User: An arginine stands at one edge of a helical site rich in alanine on the target, an SMP domain-containing protein from Pentapetalae. The binder is a nanobody.

Target sequence: MSQEQPQRPQANQFPEATENHASDPGLVLDKNAITIGEALETSALTRAGDKPLDQSDAAAIQAAEMRATGKNQTEPGGLGAMAQSAATRNTRTMPLQKTTLADVVSGAREKLGADKAVTREDAERVIGAELRNKDDMKTTPGGVAGSMAAAATLNQKTKSG

Starting nanobody: QVQLVESGGGLVQSGDSLRLSCTASGRTIGLVGMGWYRQAPGKRRELVADIIGDFLTNYADSVKGRFTISRDNTKDTVYLQMNSLKPEDTAVYYCNANNFLTGVDYWGKGTQVTVSS

Structure prediction before any mutation:
């Protein structure tokens, strides 16, 4: 059963003119590998970003944070803790008032205590975390796991080019 | 501006196979996620299969084991191999691609698959 939500066109688009020689700070990052924080922020721009954050999202975000920091636990008050709190609160919140994935992962680069380029292993860890918290054993289209997989894939293409 | 063009649909008998293909053209940088959805008359569009990179795939339960998604990154092309087709697989099949860098989804116009008894 598919559940599609309307996309927000104006807030979800990057400038097209920057693929070649832009000097914008965000576009300078186009020449570098995509980081875990950047991949998390990108998931806010997909149709998944407008959906209420659930336990599988929170687990995926916690895993991403631990890969970014290199630690075996999330930071107190960090992104993972914020995501878990939102997921828990959402179970008792009316649908239109729920915290979305985008609400939590926007600004993820600033909310992480450390960051790094996404590797395939990082993506596989995040995918596993999301799947273990999904009854249907499927990742959310455009969600955290999918965004990590995409970032890892783009990073591999840049490296092998 | 991305265009997705599907091909390979048709009328077949139960038990037959079909292979759908979808090629992306235009500004395809960042299209690392592609997939197939289907919509039968009177039903909602549902995910059939998707693939991100070469390692993250998802399938609808109703097609698992019968359908296989694959892609050729050198041609920006995704394939859906549909084996052991059943009348309930009858639908318009739509290609979808998601641009990771912008978050924008693209959709093809669809290709009809009709499976007769």

Where does that arginine fit in?

Model: It is the target's R120, which forms a salt bridge with the binder's D54 in CDR2. Numbering runs sequentially along each chain, with no antibody scheme. Every structure and binding outcome here is computed, not measured.

User: Is G to F at position 103 predicted to make a better binder?

Model: Yes, predicted better, and it becomes the incumbent. This CDR3 glycine has no steady contact, whereas phenylalanine rests against the target's T42 and L45, probably covering spare nonpolar surface. As the pose shifts, the binder's D76 gains a salt bridge to K157, and its N58 loses a hydrogen bond to the T139 backbone.

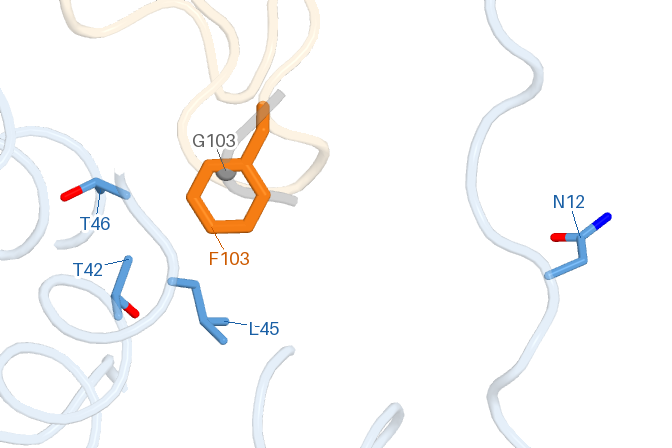
G to F at position 103, old side chain gray and new orange, with the target's N12, T42, L45 and T46 in blue. Only one of the repeated predictions is pictured each time, with dashes for its possible hydrogen bonds; the text goes by what most predictions agree on, which may be fewer bonds.

User: With L to F at position 31, is binding expected to fall below the incumbent's?

Model: Yes, it is predicted weaker, so leucine stays. This CDR1 leucine only grazes the target's K157. With phenylalanine, the pose moves and the backbone hydrogen bonds to K157, so the contacts do not explain the decline.

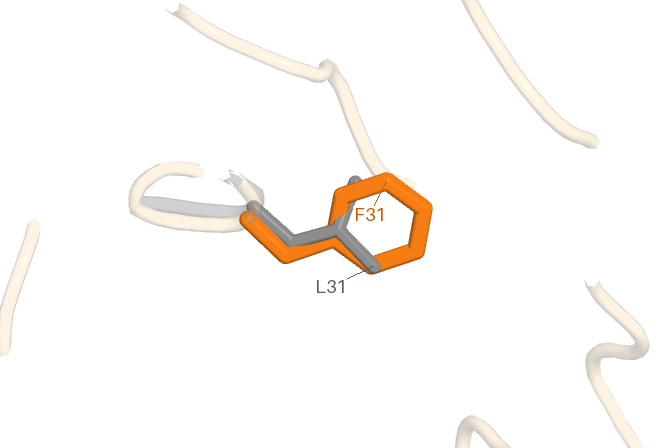
L to F at position 31, with no target residue near enough to draw.

User: Is G to S at position 53 bad news for binding?

Model: Yes, very bad news in the prediction, and it is dropped. This CDR2 glycine skims the target's T153, while serine presses against it and forms a hydrogen bond. The binder's L56 picks up T139 but loses A149, and its I52 loses A150. Even a small side chain seems to lever the loop off the helix.

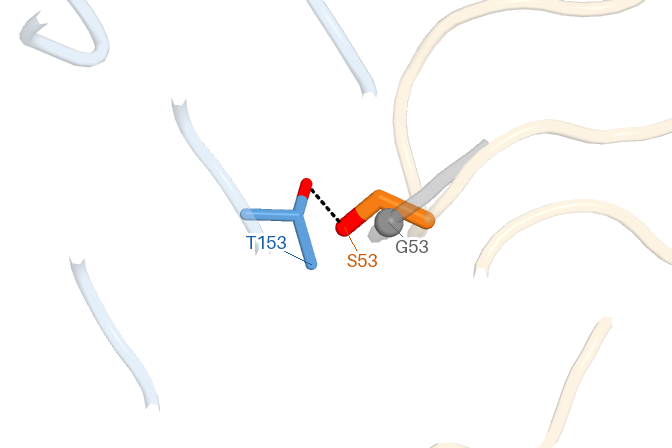
G to S at position 53, beside the target's T153.

User: True or false: F to S at position 55 boosts predicted affinity.

Model: False; predicted affinity drops sharply, so phenylalanine stays. Its ring in CDR2 lies across the target's R120, A123, I127 and A149. With serine, no reliable pose emerges, which suggests that a small polar group cannot replace this hydrophobic anchor.

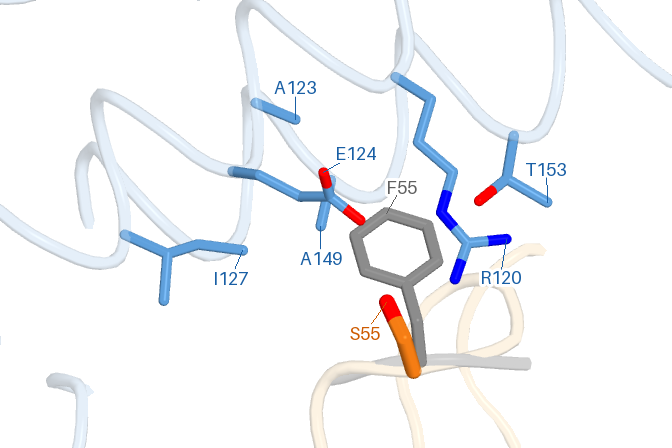
F to S at position 55, laid onto the earlier pose by the target's R120, A123, E124, I127, A149 and T153.

User: Is F to V at position 100 favourable or unfavourable?

Model: Unfavourable, as modelled, and it is not kept. In CDR3, phenylalanine reaches the target's I34, T42, A150 and A151, while valine manages only L154. The binder's D76 also loses K157, and its F103 loses L45. Valine is probably too short to span these helices.

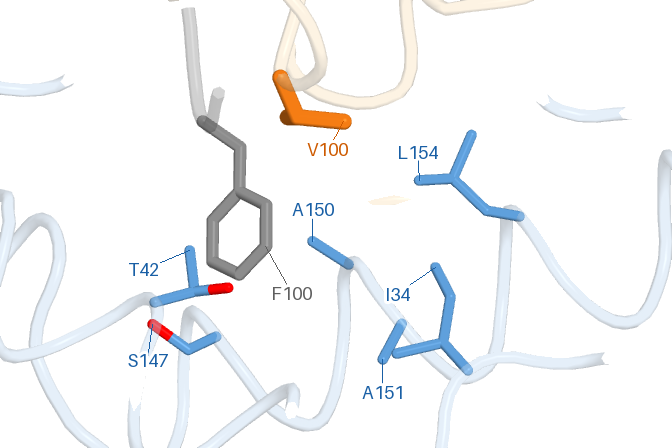
F to V at position 100, among the target's I34, T42, S147, A150, A151 and L154.

User: Do I to L at position 29 and V to A at position 32 together weaken the binder?

Model: No, it is predicted stronger, and both changes enter the incumbent. Both lie in CDR1. At 29, light contact with the target's L154 and T158 gives way to a backbone hydrogen bond to K157. At 32, alanine keeps A150 and L154 but gives up T153. A smaller side chain may let the loop settle, though this round cannot separate the two changes.

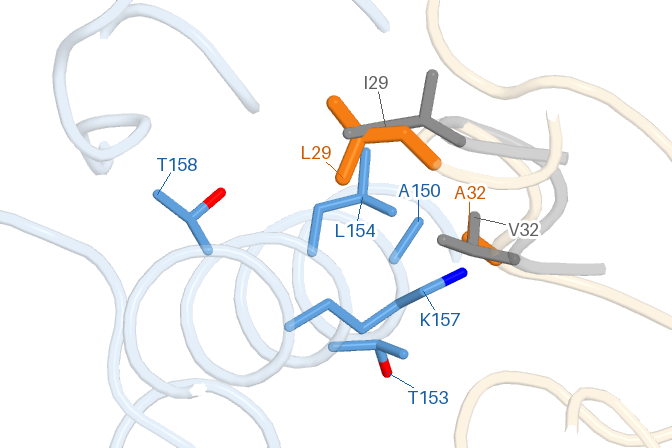
I to L at position 29 and V to A at position 32, near the target's A150, T153, L154, K157 and T158.

User: Is V to E at position 104 predicted to give the better binder?

Model: No, predicted comparable, so the incumbent stands. The pose shifts, but neither side chain at this CDR3 position holds a steady contact with the target, which probably explains why the charge matters little.

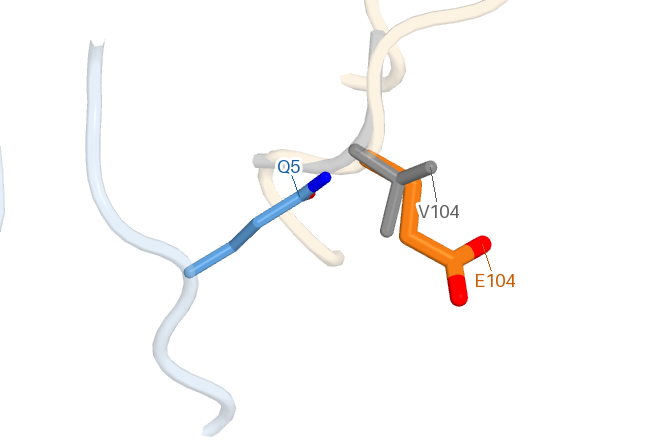
V to E at position 104 near the target's Q5, with the old binder laid onto the new pose.

User: Does the variant with L to W at position 56 bind less well than the incumbent?

Model: Yes, far less well by prediction, and leucine remains. It sits in CDR2 against the target's I127 and A149. Tryptophan leaves the complex without a dependable pose, plausibly because its double ring is too bulky for that space.

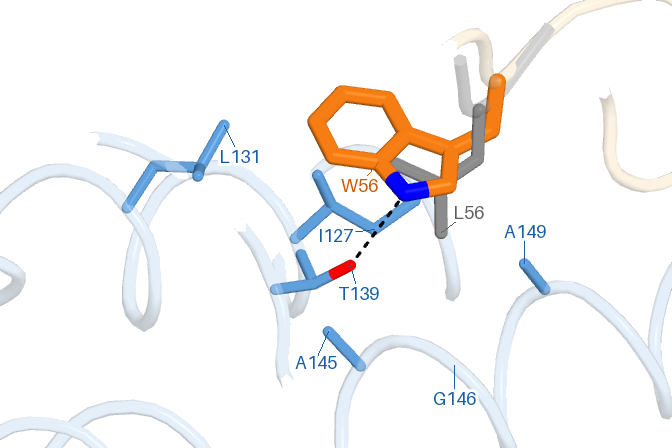
L to W at position 56, among the target's I127, L131, T139, A145, G146 and A149.

User: Does N to W at position 58 spell trouble for binding?

Model: Yes, binding is predicted to suffer, so it is left out. This CDR2 asparagine just brushes the target's K138, whereas tryptophan leans on K138 and P141. The added contact does not explain the loss, although the accompanying shift in pose might.

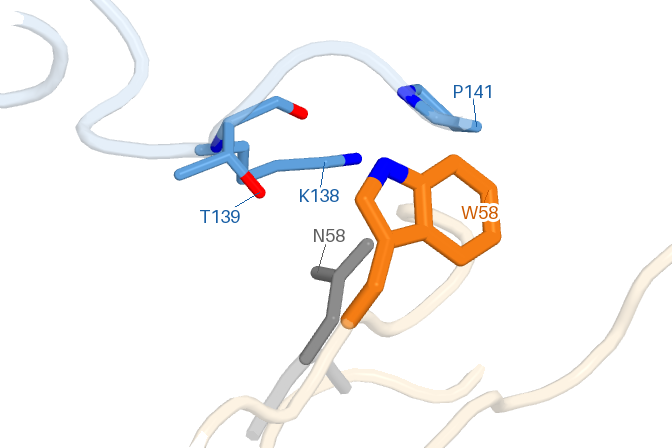
N to W at position 58, by the target's K138, T139 and P141.

User: True or false: going back from L to I at position 29 raises predicted affinity.

Model: False; predicted affinity stays about level, and leucine is retained. The backbone hydrogen bond to the target's K157 is traded for packing against K157 and T158. Since this reversal costs little, the earlier paired gain probably comes mainly from alanine at 32.

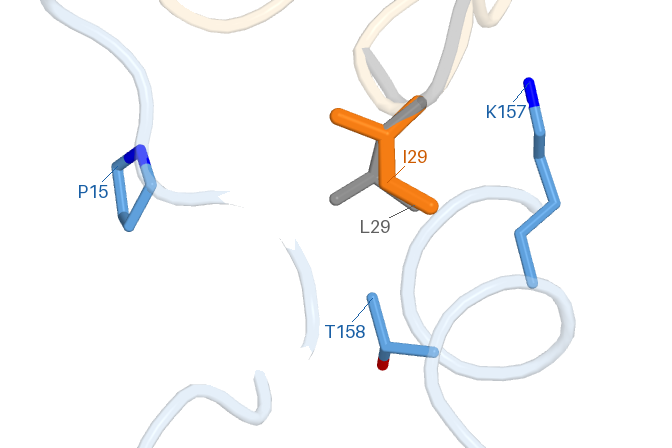
L to I at position 29 near the target's P15, K157 and T158, with the old binder laid onto the new pose.

User: Is L to I at position 31 favourable or unfavourable for binding?

Model: Favourable, as computed, and this variant is the new incumbent. Both residues make a backbone hydrogen bond to the target's K157, so the contacts leave the gain unexplained. The pose moves, and isoleucine's branching near the backbone may shape CDR1 in a way that leucine and phenylalanine do not.

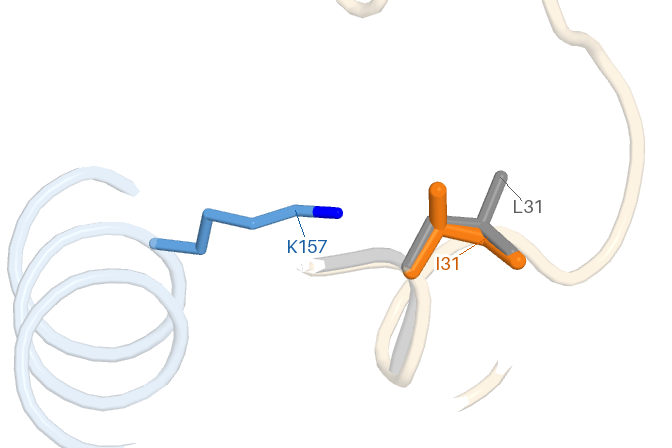
L to I at position 31 beside the target's K157, with the old binder laid onto the new pose.

User: Does A to Y at position 32 make this a weaker binder?

Model: Yes, much weaker in the prediction, so alanine stays. Tyrosine touches the same target residues, A150 and L154, but the binder's F55 loses E124 and its F100 loses S147 and A151. A hydrogen bond from the binder's N58 to T139 does not compensate. The large ring seems to displace both phenylalanines.

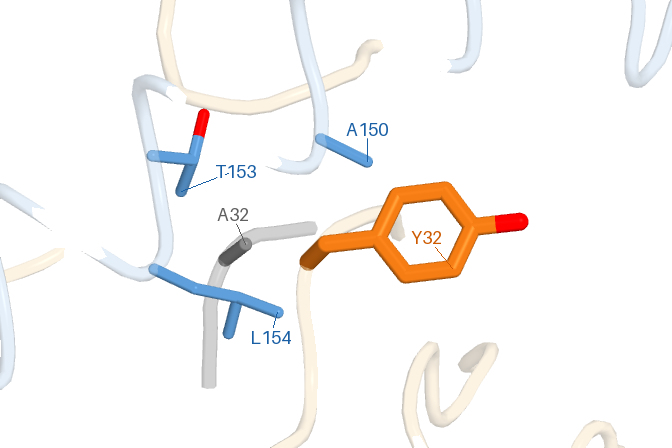
A to Y at position 32, against the target's A150, T153 and L154.

User: Are L to S at position 29 and F to I at position 100 together predicted to improve the binder?

Model: No, predicted far worse, and neither is kept. At 29, leucine and serine both make only glancing contact around the target's L154 and K157. At 100, phenylalanine covers T42, S147, A150, A151 and L154, while isoleucine holds only A150. The binder's N58 again bonds to T139. The missing ring is the likelier cause, but this pair cannot establish that.

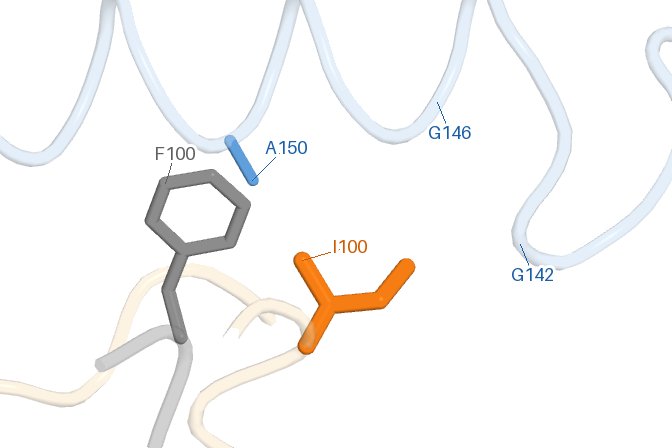
F to I at position 100 near the target's G142, G146 and A150, with the old binder laid onto the new pose.

User: Does F to M at position 55 leave binding below the incumbent's?

Model: Yes, it is predicted lower, so phenylalanine remains. Methionine keeps the target's R120, I127 and A149 but lets go of A123 and E124. A flexible hydrophobic chain apparently does part of the ring's job, which serine cannot.

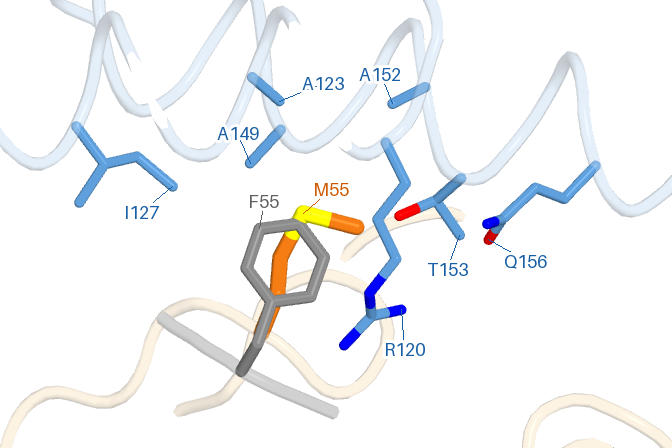
F to M at position 55, among the target's R120, A123, I127, A149, A152, T153 and Q156.

User: Is F to I at position 100, on its own, bad news for binding?

Model: Yes, predicted binding falls steeply, and the incumbent holds. Isoleucine retains the target's T42 and L154 but loses S147, A150 and A151. The binder's F55 loses E124, while its N58 gains the T139 hydrogen bond. This change alone could account for the paired loss, leaving the effect of serine at 29 unknown.

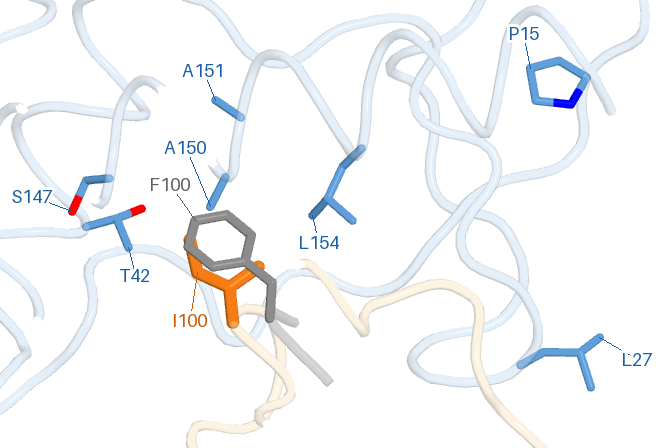
F to I at position 100, among the target's P15, L27, T42, S147, A150, A151 and L154.

User: Which design comes out best, and what does this target want?

Model: The best carries L29, I31, A32 and F103, and is predicted to bind far better than the starting nanobody, with a confident interface.

Final sequence: QVQLVESGGGLVQSGDSLRLSCTASGRTLGIAGMGWYRQAPGKRRELVADIIGDFLTNYADSVKGRFTISRDNTKDTVYLQMNSLKPEDTAVYYCNANNFLTFVDYWGKGTQVTVSS

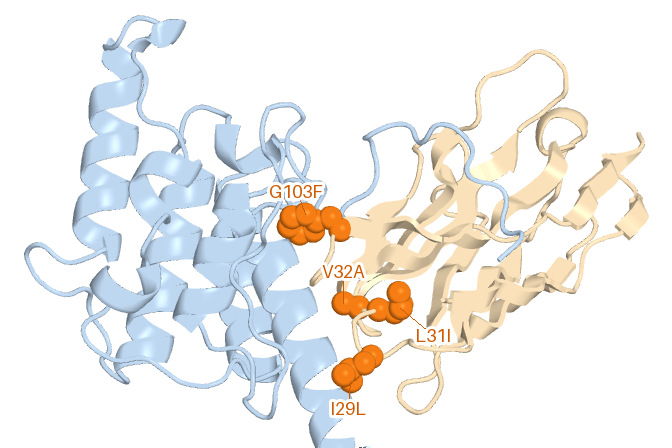
The final complex, target pale blue and binder pale orange, with side chains that differ from the start as orange spheres.

The predictions favor phenylalanine at three binder positions: 55 over the target's R120, A123, I127 and A149, 100 across T42 and the stretch from S147 to L154, and 103 against T42 and L45. Close to the helix bearing A150 and T153, they favor little bulk, with alanine at 32 and glycine at 53. Leucine suits 56 and isoleucine suits 31, while 29 accepts either and 104 tolerates a charge.

The binder's D54, D61 and D76 pair with the target's R120, K138 and K157, and its Y37, D50 and W107 meet the target's N-terminal loop, though no round tests these positions.

The predictions argue against replacing the rings at 55 and 100 with smaller or aliphatic side chains, adding a side chain at 53, or placing large aromatics at 31, 32, 56 or 58. They give little reward for an extra hydrogen bond that comes at the expense of packing on the helices.